# Side-chain swaps in a minibinder against an Hsp90 ATPase activator homologue

The target is the Activator of Hsp90 ATPase homologue 1/2-like C-terminal domain-containing protein from Burkholderiales.

Target sequence: MFCQTGSEYKRNKMVAYLPARSFFMNHYHRQLLLAASPAAVYQAVATQHGLRSWWTQSCDVDTTVGGKATFRFGEHHKVMQINSLEPGREVRWHCVEALINVDAFKRKDEWVGTDIVFRLTPQPGGKTLLDFEHIGLTPDFECFAVCERGWNQYLGSLQSLVETGQGAPFVPEVTSCSA

Starting minibinder, 66 residues: NLSPSEYRKERRKRKKIAKKMRKVRDEALDRLEKSGALSEEEFEDVKHRVRVIVEIDILFLLNDPF

The two are predicted to dock like this:
């Protein structure tokens, strides 16, 4: 009689032992198989030069645990604290400041308190499995639709960078102030 | 891919569309408010939700990811 609930047992075990509560909350995540080594992917996501090559040219990165990284997209910006730098394995950021400057938003800082995780797993053929999570970025955020589109676009840029050498980062506009 | 001048012209065109979208939104919200169909609290909630949706649509129109 006890053998009857294998699916019930697995379902209960899954809820109780989910390795990341964020999957249960349907936060933004992507899994990408990258035709590049874990070391190359790590350099792209852990360094200022790498981040400027796929995400935004307008960023400043203090590459150390406890350091700050500032990412700018025109009138918007995010400041991350670097909480993990594991070469070839993981980069983790905690958002400590954000401005998503959309007039209608009740909160322009919804990223504050969220975590971004790049997790890298070696794969056959010199490839890397990237597990990307934005823990806390969930569909109930006002910014979710825009941030989801942004992540979809820029994770594609990351893939292009590590596979071909060419990303498509945000490029600051030249303004009249610079003339 | 557009040239820099073609890009700027297309972006100006889309900014004019965005201005019209905001005008249509504001006119519709004004009619709803004046209809008396909603309490002040209900109207402010609808106004907020509609403003958010339209601003997101405008960001997509202008291709401004972040």
């Amino acid at each position: 009689m006890f053998c009857q609930t294998g699916s019930e047992y697995k379902r209960n075990k899954m809820v109780a032992y989910l390795p990341a509560r964020s999957f249960f909350m349907n936060h933004y995540h992507r899994q990408l198989l990258l035709a590049a080594s874990p070391a190359a992917v790590y350099q792209a996501v852990a360094t200022q030069h790498g981040l400027r090559s796929w995400w935004t040219q307008s960023c400043d990165v203090d590459t150390t645990v406890g350091g700050k990284a500032t990412f700018r997209f025109g009138e918007h910006h995010k400041v991350m604290q670097i909480n993990s730098l594991e070469p070839g394995r993981e980069v983790r950021w905690h958002c400590v400041e954000a401005l998503i400057n959309v007039d209608a938003f009740k909160r322009k800082d919804e990223w504050v308190g969220t975590d971004i995780v790049f997790r890298l797993t070696p794969q056959p053929g010199g490839k890397t499995l990237l597990d990307f999570e934005h823990i806390g970025l969930t569909p109930d955020f006002e910014c979710f639709a825009v941030c989801e589109r942004g992540w979809n676009q820029y994770l594609g840029s990351l893939q292009s960078l590590v596979e071909t050498g060419q990303g498509a980062p945000f490029v600051p506009e030249v303004t009249s102030c610079s003339a | 891919n557009l040239s820099p001048s073609e890009y700027r012209k297309e972006r100006r065109k889309r900014k004019k569309i965005a201005k019209k979208m905001r005008k249509v939104r504001d006119e519709a919200l004004d009619r709803l408010e004046k209809s008396g169909a909603l309490s002040e609290e209900e109207f402010e909630d609808v106004k907020h939700r509609v403003r958010v949706i339209v601003e997101i649509d405008i960001l997509f129109l202008l291709n401004d990811p972040f």

All structures, and all verdicts on whether a swap strengthens, weakens or maintains binding, come from computation rather than measurement.

## 1. Serine at position 48

Serine in place of the binder's His48 is predicted to diminish binding. In the starting design, this histidine on the second helix rests against target Lys106 and forms a hydrogen bond with target Glu142. Serine only grazes Lys106 and loses the bond, probably because its hydroxyl cannot reach as far as the histidine ring. New contacts elsewhere, including a salt bridge from binder Lys15 to target Glu173, do not compensate, and the starting design remains the running best.

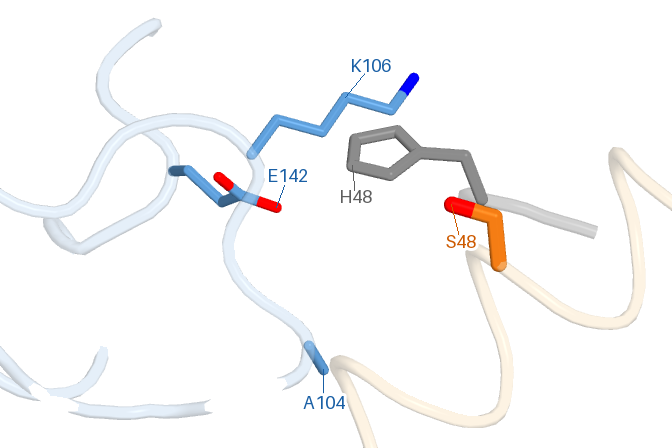
Serine in place of His48 near target Ala104, Lys106 and Glu142, with the old side chain gray, the new one orange and the target's residues blue. In every panel, a dashed line is a polar contact in that particular model; only those that persist from model to model count as bonds in the text.

## 2. Tyrosine at 60, leucine at 63 and alanine at 65

With tyrosine in place of Phe60, leucine in place of Asn63 and alanine in place of Pro65, predicted binding is essentially unchanged. Phe60, on the second helix, lies against target Ala145, Val146 and Arg149, whereas tyrosine keeps only Arg149. In the binder's terminal loop, Leu63 gives up the asparagine's marginal contacts. Ala65 loses target Gln153 but stays against Tyr154 and adds a backbone hydrogen bond to it. Gains and losses may cancel, and the swaps are not kept.

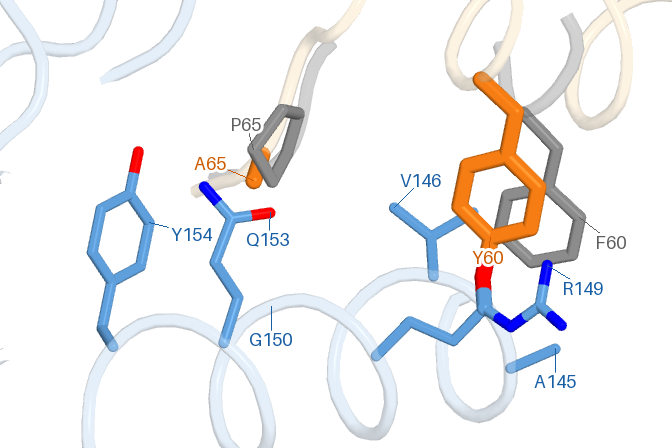
Alanine in place of Pro65 and tyrosine in place of Phe60, with target Val146, Arg149, Gln153 and Tyr154.

## 3. Lysine at position 66

Lysine in place of Phe66, the binder's last residue, is expected to diminish binding. The phenyl ring sits among target Phe73, His76, Ile100 and Val146, a largely nonpolar group that plausibly makes a poor home for a charged amine. The mutant cannot be placed reliably on the target, so the lysine's own contacts are unknown.

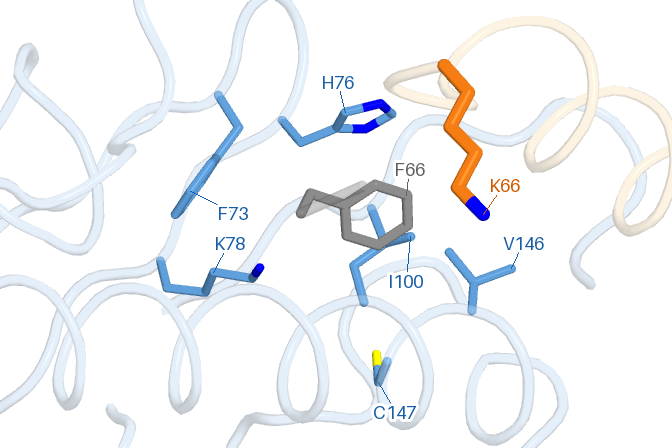
Lysine in place of Phe66, overlaid on the earlier design's pose, with target Phe73, His76, Ile100 and Val146.

## 4. Glycine at position 48

The prediction for glycine in place of His48 is diminished binding. No dependable bound arrangement emerges, but glycine has no side chain with which to replace the histidine's contacts with target Lys106 and Glu142. Its flexibility may also loosen the binder's helix.

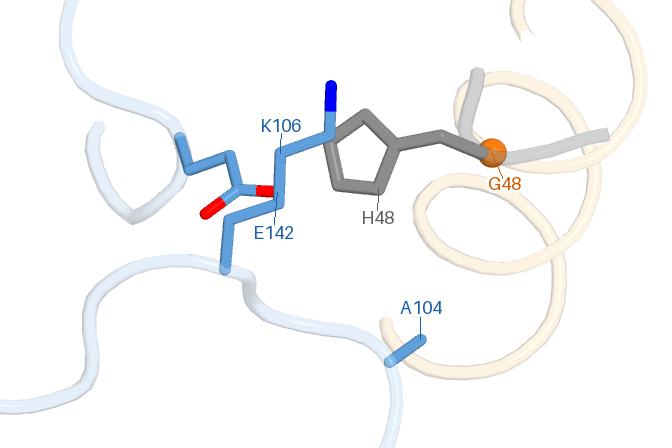
Glycine in place of His48, beside target Ala104, Lys106 and Glu142.

## 5. Tyrosine at 11 and phenylalanine at 51 and 55

Together, tyrosine in place of Arg11 and phenylalanine in place of both Arg51 and Glu55 are predicted to diminish binding sharply. In the running best, Arg11 on the first helix brushes target Glu173. On the second helix, Glu55 leans on target Ala104, which Arg51 only skims. Trading three charged side chains for aromatic rings may be too drastic for these sites, but the mutant's placement is uncertain and the effects cannot be separated here.

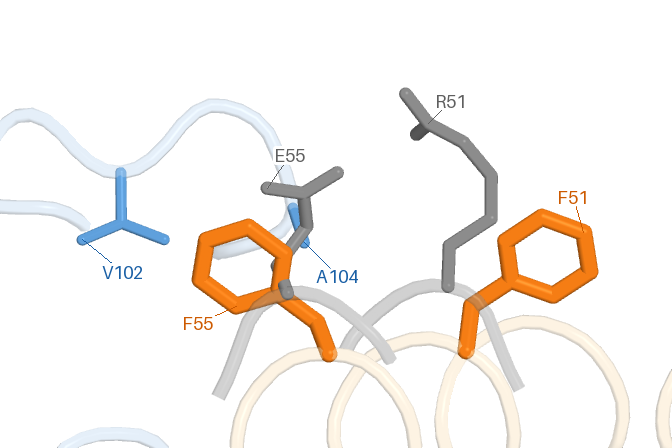
Phenylalanine in place of both Glu55 and Arg51, with target Val102 and Ala104.

## 6. Glutamate at 45, phenylalanine at 48 and alanine at 50

This mutant carries glutamate in place of Asp45, phenylalanine in place of His48 and alanine in place of Val50, and its predicted binding is greatly diminished. Of the original residues, only His48 contacts the target steadily. Phenylalanine cannot reproduce its hydrogen bond to target Glu142, which may account for part of the loss. Without a trustworthy model of the complex, effects from the other two swaps remain open.

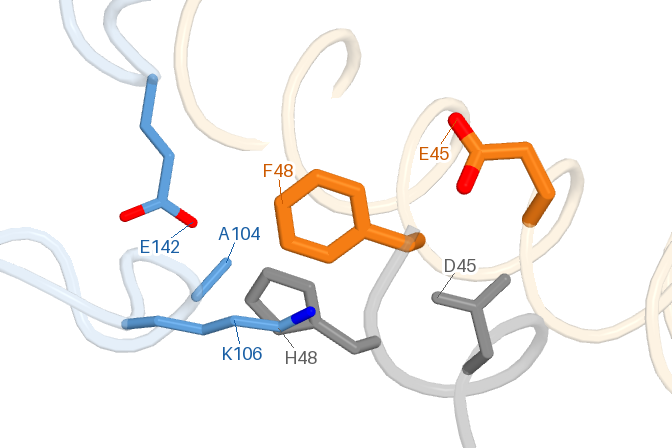
Phenylalanine in place of His48 and glutamate in place of Asp45, with target Ala104, Lys106 and Glu142.

## 7. Phenylalanine at position 51

On its own, phenylalanine in place of Arg51 is predicted to diminish binding severely. The bound position becomes unclear, and this swap could be enough to explain mutant 5. The arginine's faint contact with target Ala104 does not account for so large an effect, although its charge or polarity may matter.

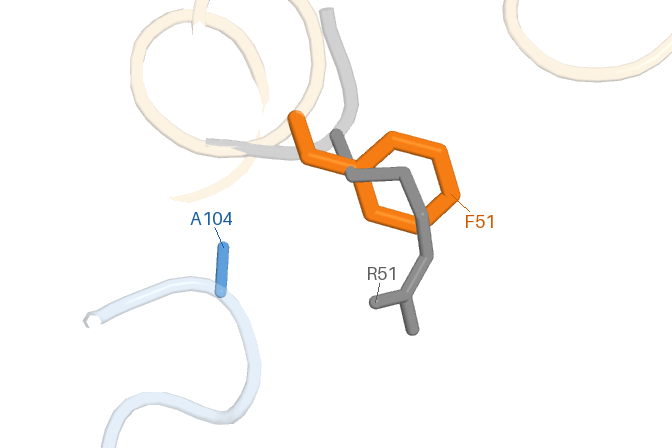
Phenylalanine in place of Arg51, next to target Ala104.

## 8. Alanine at position 56

Alanine in place of Ile56 diminishes computed binding. Isoleucine extends from the second helix to target Phe105 and Val146, while alanine reaches only Val146. The binder also shifts: its Asp57 gains a salt bridge with target Arg149, but its Phe66 loses target His76, Ile100 and Val146. A lone methyl group may be too small to hold the helix in the position that seats the terminal ring.

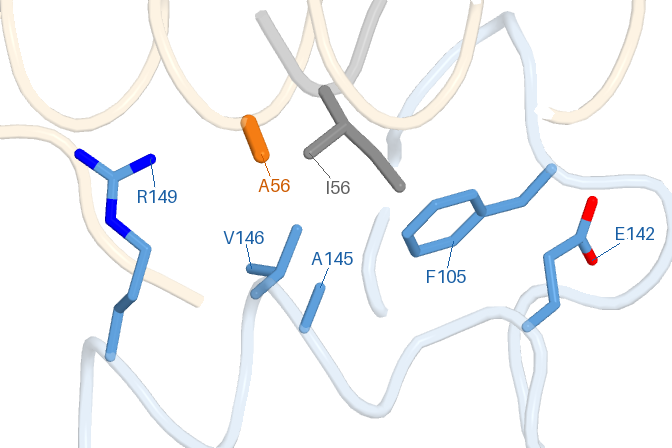
Alanine in place of Ile56, with target Phe105, Val146 and Arg149.

## 9. Lysine at 11, aspartate at 60 and tyrosine at 66

Lysine in place of Arg11, aspartate in place of Phe60 and tyrosine in place of Phe66 are jointly expected to diminish binding greatly. The new contacts cannot be assigned with confidence. Aspartate would bring a charge to the nonpolar target residues Ala145 and Val146, and tyrosine would add a hydroxyl to the mostly hydrophobic site of binder Phe66. Either could be costly, but neither is tested alone.

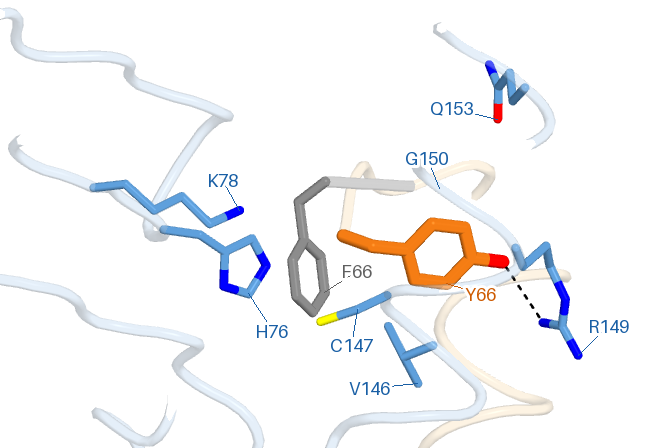
Tyrosine in place of Phe66, with target His76, Lys78, Val146 and Cys147.

## 10. Glycine at 51, leucine at 56 and tyrosine at 60

Combining glycine in place of Arg51, leucine in place of Ile56 and tyrosine in place of Phe60 is predicted to diminish binding. The mutant has no well-defined fit on the target. The swaps at 56 and 60, whose original residues both meet target Val146, are chemically mild. Glycine removes a charge and tends to destabilize helices, making it a plausible but unproven cause.

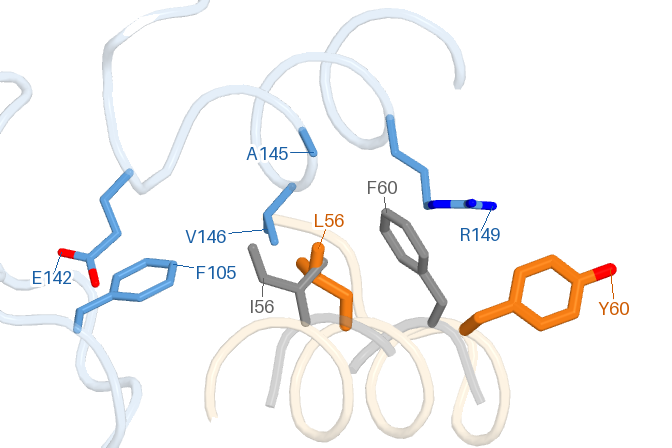
Leucine in place of Ile56 and tyrosine in place of Phe60, with target Phe105, Ala145, Val146 and Arg149.

## 11. Arginine at position 66

Modelled binding is strongly diminished by arginine in place of Phe66. As with lysine, the binder's placement is unreliable. Arginine ends in a flat group, but a charged one, which suggests that the site around target Phe73, Ile100 and Val146 needs nonpolar bulk.

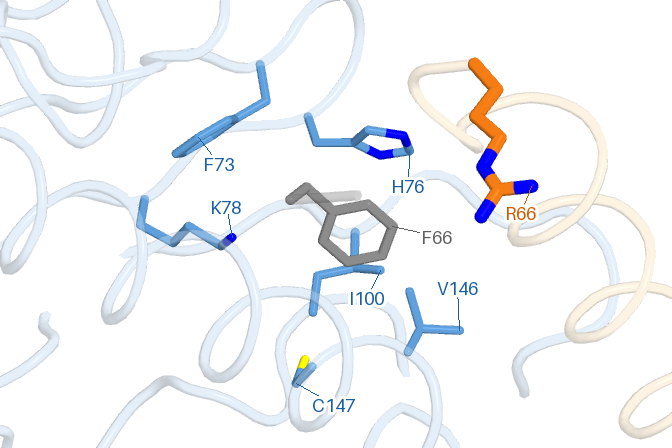
Arginine in place of Phe66, overlaid on the earlier design's pose, with target Phe73, His76, Ile100 and Val146.

## 12. Isoleucine at position 51

Isoleucine in place of Arg51 is predicted to diminish binding by a wide margin. The complex is poorly defined, and the arginine's glancing contact with target Ala104 again explains little. Both an aromatic and an aliphatic replacement fare badly alone, so the position appears to disfavor hydrophobic side chains. The starting design is still the running best.

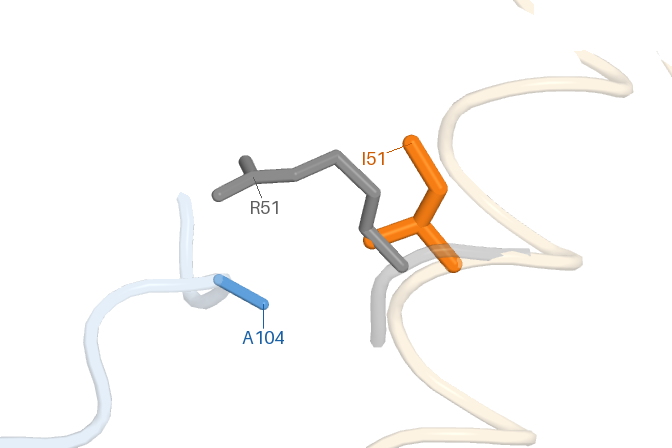
Isoleucine in place of Arg51, next to target Ala104.

## 13. Lysine at 51 and leucine at 56 and 65

Lysine in place of Arg51, with leucine in place of both Ile56 and Pro65, is predicted to boost binding. Lys51 preserves the positive charge and the light touch on target Ala104, and Leu56 retains target Phe105 and Val146. Binder Glu55 moves from target Ala104 to Val102.

The clearest change is in the loop. Where proline met target Gln153 and Tyr154, Leu65 lies along the target helix at Arg149, Gly150 and Gln153 and makes a backbone hydrogen bond to Tyr154. Leucine may fill the space left open over Gly150, though no single swap can be credited. The mutant becomes the running best with all three swaps.

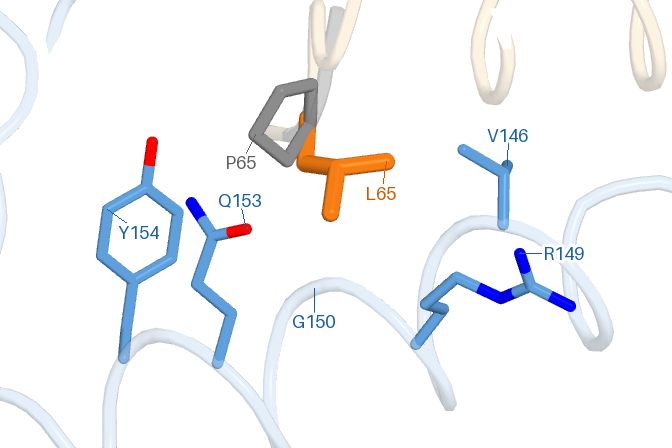
Leucine in place of Pro65, with target Arg149, Gly150, Gln153 and Tyr154.

## 14. Leucine at 51, tryptophan at 60 and methionine at 66

Relative to the new running best, leucine in place of Lys51, tryptophan in place of Phe60 and methionine in place of Phe66 greatly diminish predicted binding. Leu51 still skims target Ala104 but lacks the charge. Trp60 holds target Arg149 without Ala145 or Val146, and Met66 finds no lasting contact. Binder Leu65 also comes away from target Arg149, Gly150 and Gln153. The terminal loop seems to lose its grip, perhaps because flexible methionine fits less well than a rigid ring, although any of the swaps may contribute.

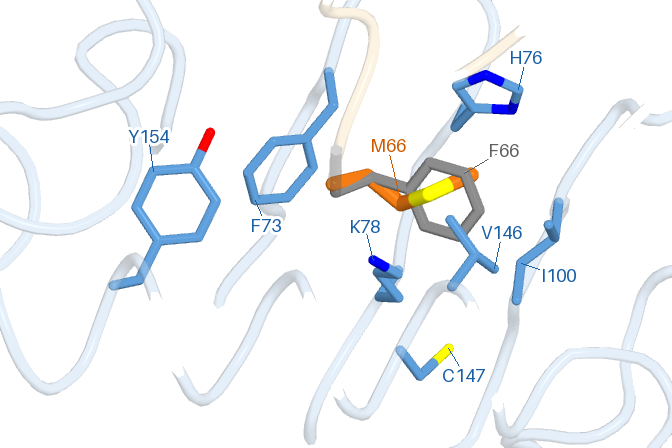
Methionine in place of Phe66, with target Phe73, His76, Ile100 and Val146.

## 15. Lysine at 40 and threonine at 56

Pairing lysine in place of Glu40 with threonine in place of Leu56 is expected to boost binding. Position 40, on the second helix, has no stable contact with the target before or after. Thr56 keeps target Val146 and gives up Phe105. Meanwhile binder Phe66 gains target Val102 and Cys147, and binder Glu55 returns from Val102 to Ala104.

Threonine, intermediate in size between alanine and leucine, may let the terminal ring settle further while still supporting the helix. The charge reversal at 40 could also act at a distance. Both swaps pass into the running best.

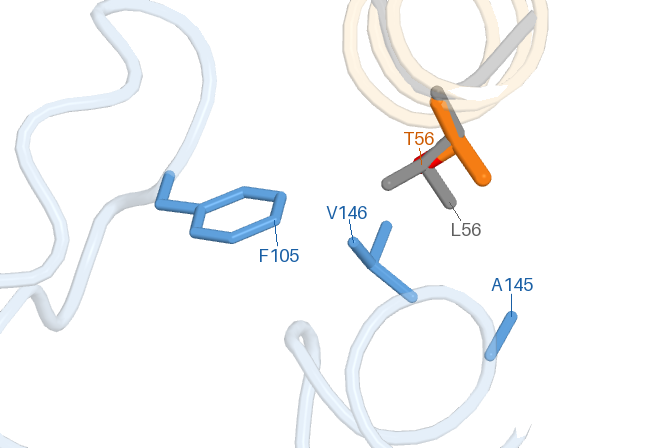
Threonine in place of Leu56, with target Phe105, Ala145 and Val146.

## 16. Leucine at position 60

Leucine in place of Phe60 boosts predicted binding. It keeps target Val146 and Arg149 while releasing Ala145. Around it, binder Val52 trades target Ala104 for Glu142, binder Leu59 gains target Val102, and binder Asn63 forms a hydrogen bond with target Gln153. The binder loses the contact of its Thr56 with Val146 and the backbone bond of its Leu65 to target Tyr154. A smaller hydrophobic side chain with enough reach appears to let its neighbors fit better overall. The swap joins the running best.

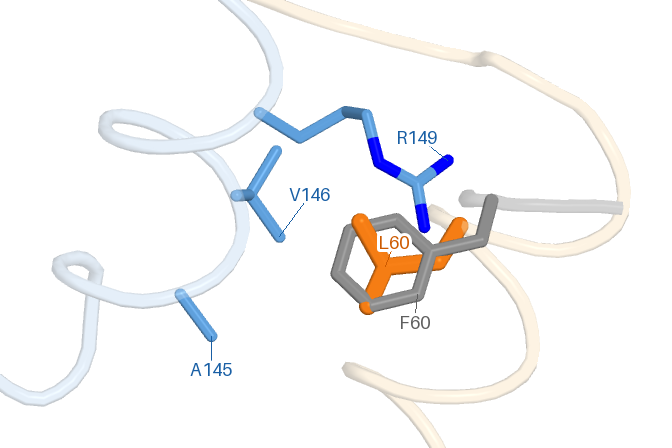
Leucine in place of Phe60, with target Ala145, Val146 and Arg149.

## 17. Valine at position 60

Valine in place of Leu60 is predicted to diminish binding steeply. The shorter side chain touches target Arg149 but not Val146, and binder Leu59 loses both target Val102 and Val146. Gains such as a salt bridge from binder Arg11 to target Glu173 do not offset this. Tyrosine also lost Val146 in mutant 2 without a net penalty, so the wider disruption involving Leu59 may be what matters. Leu60 is retained.

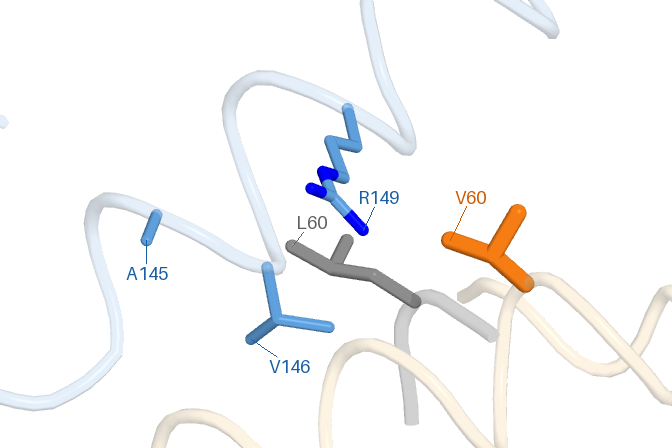
Valine in place of Leu60, with target Ala145, Val146 and Arg149.

## 18. Alanine at position 65

With alanine in place of Leu65, computed binding is heavily diminished. Leucine spans target Arg149, Gly150 and Gln153, whereas alanine meets only Tyr154. Binder Asn63 loses its hydrogen bond to Gln153, and binder Phe66 loses target Val102 and a backbone hydrogen bond to target Lys78. Although the binder's helix recovers some packing, the result suggests that leucine's bulk steadies the whole terminal loop. Leu65 stays.

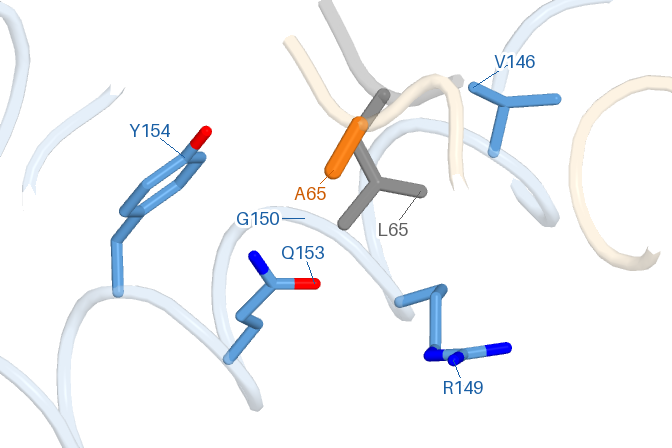
Alanine in place of Leu65, with target Arg149, Gly150, Gln153 and Tyr154.

## The resulting design and what the target favors

Mutant 16 is the best design overall and is predicted to bind far better than the starting minibinder. It carries Lys40, Lys51, Thr56, Leu60 and Leu65.

Final sequence: NLSPSEYRKERRKRKKIAKKMRKVRDEALDRLEKSGALSKEEFEDVKHRVKVIVETDILLLLNDLF

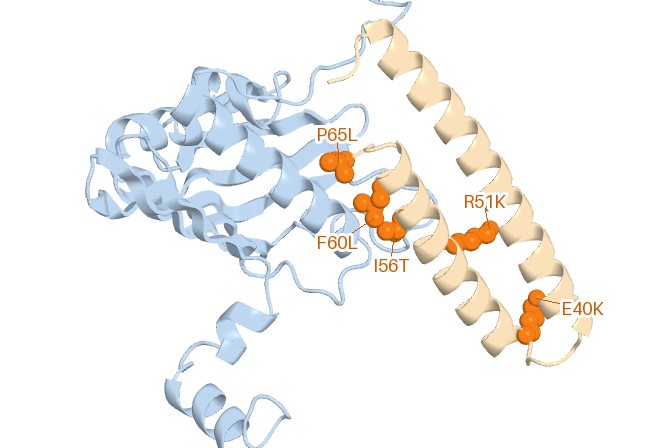
The whole final complex, with the target pale blue, the binder pale orange and the side chains that differ from the start as orange spheres.

The predictions favor a mostly hydrophobic surface formed by the binder's second helix and terminal loop. In the loop, they favor phenylalanine at 66, nestled among target His76, Ile100, Val102, Phe105, Cys143, Val146 and Cys147, and leucine at 65, lying over target Gly150. On the helix, leucines at 59 and 60 share target Val146, while Val52 meets target Phe105 and Glu55 meets target Ala104. Hydrogen bonds flank this patch, from binder His48 to target Glu142 and from binder Asn63 to target Gln153. Position 51 does best with arginine or lysine despite making little direct contact, and position 56 accommodates isoleucine, leucine or threonine.

The single swaps predict losses from a positive charge at 66, a hydrophobic residue at 51, and side chains that are too short: serine or glycine at 48, alanine at 56, valine at 60 and alanine in place of Leu65. Aspartate or tryptophan at 60 and tyrosine or methionine at 66 also look best avoided, though that evidence comes only from combined swaps.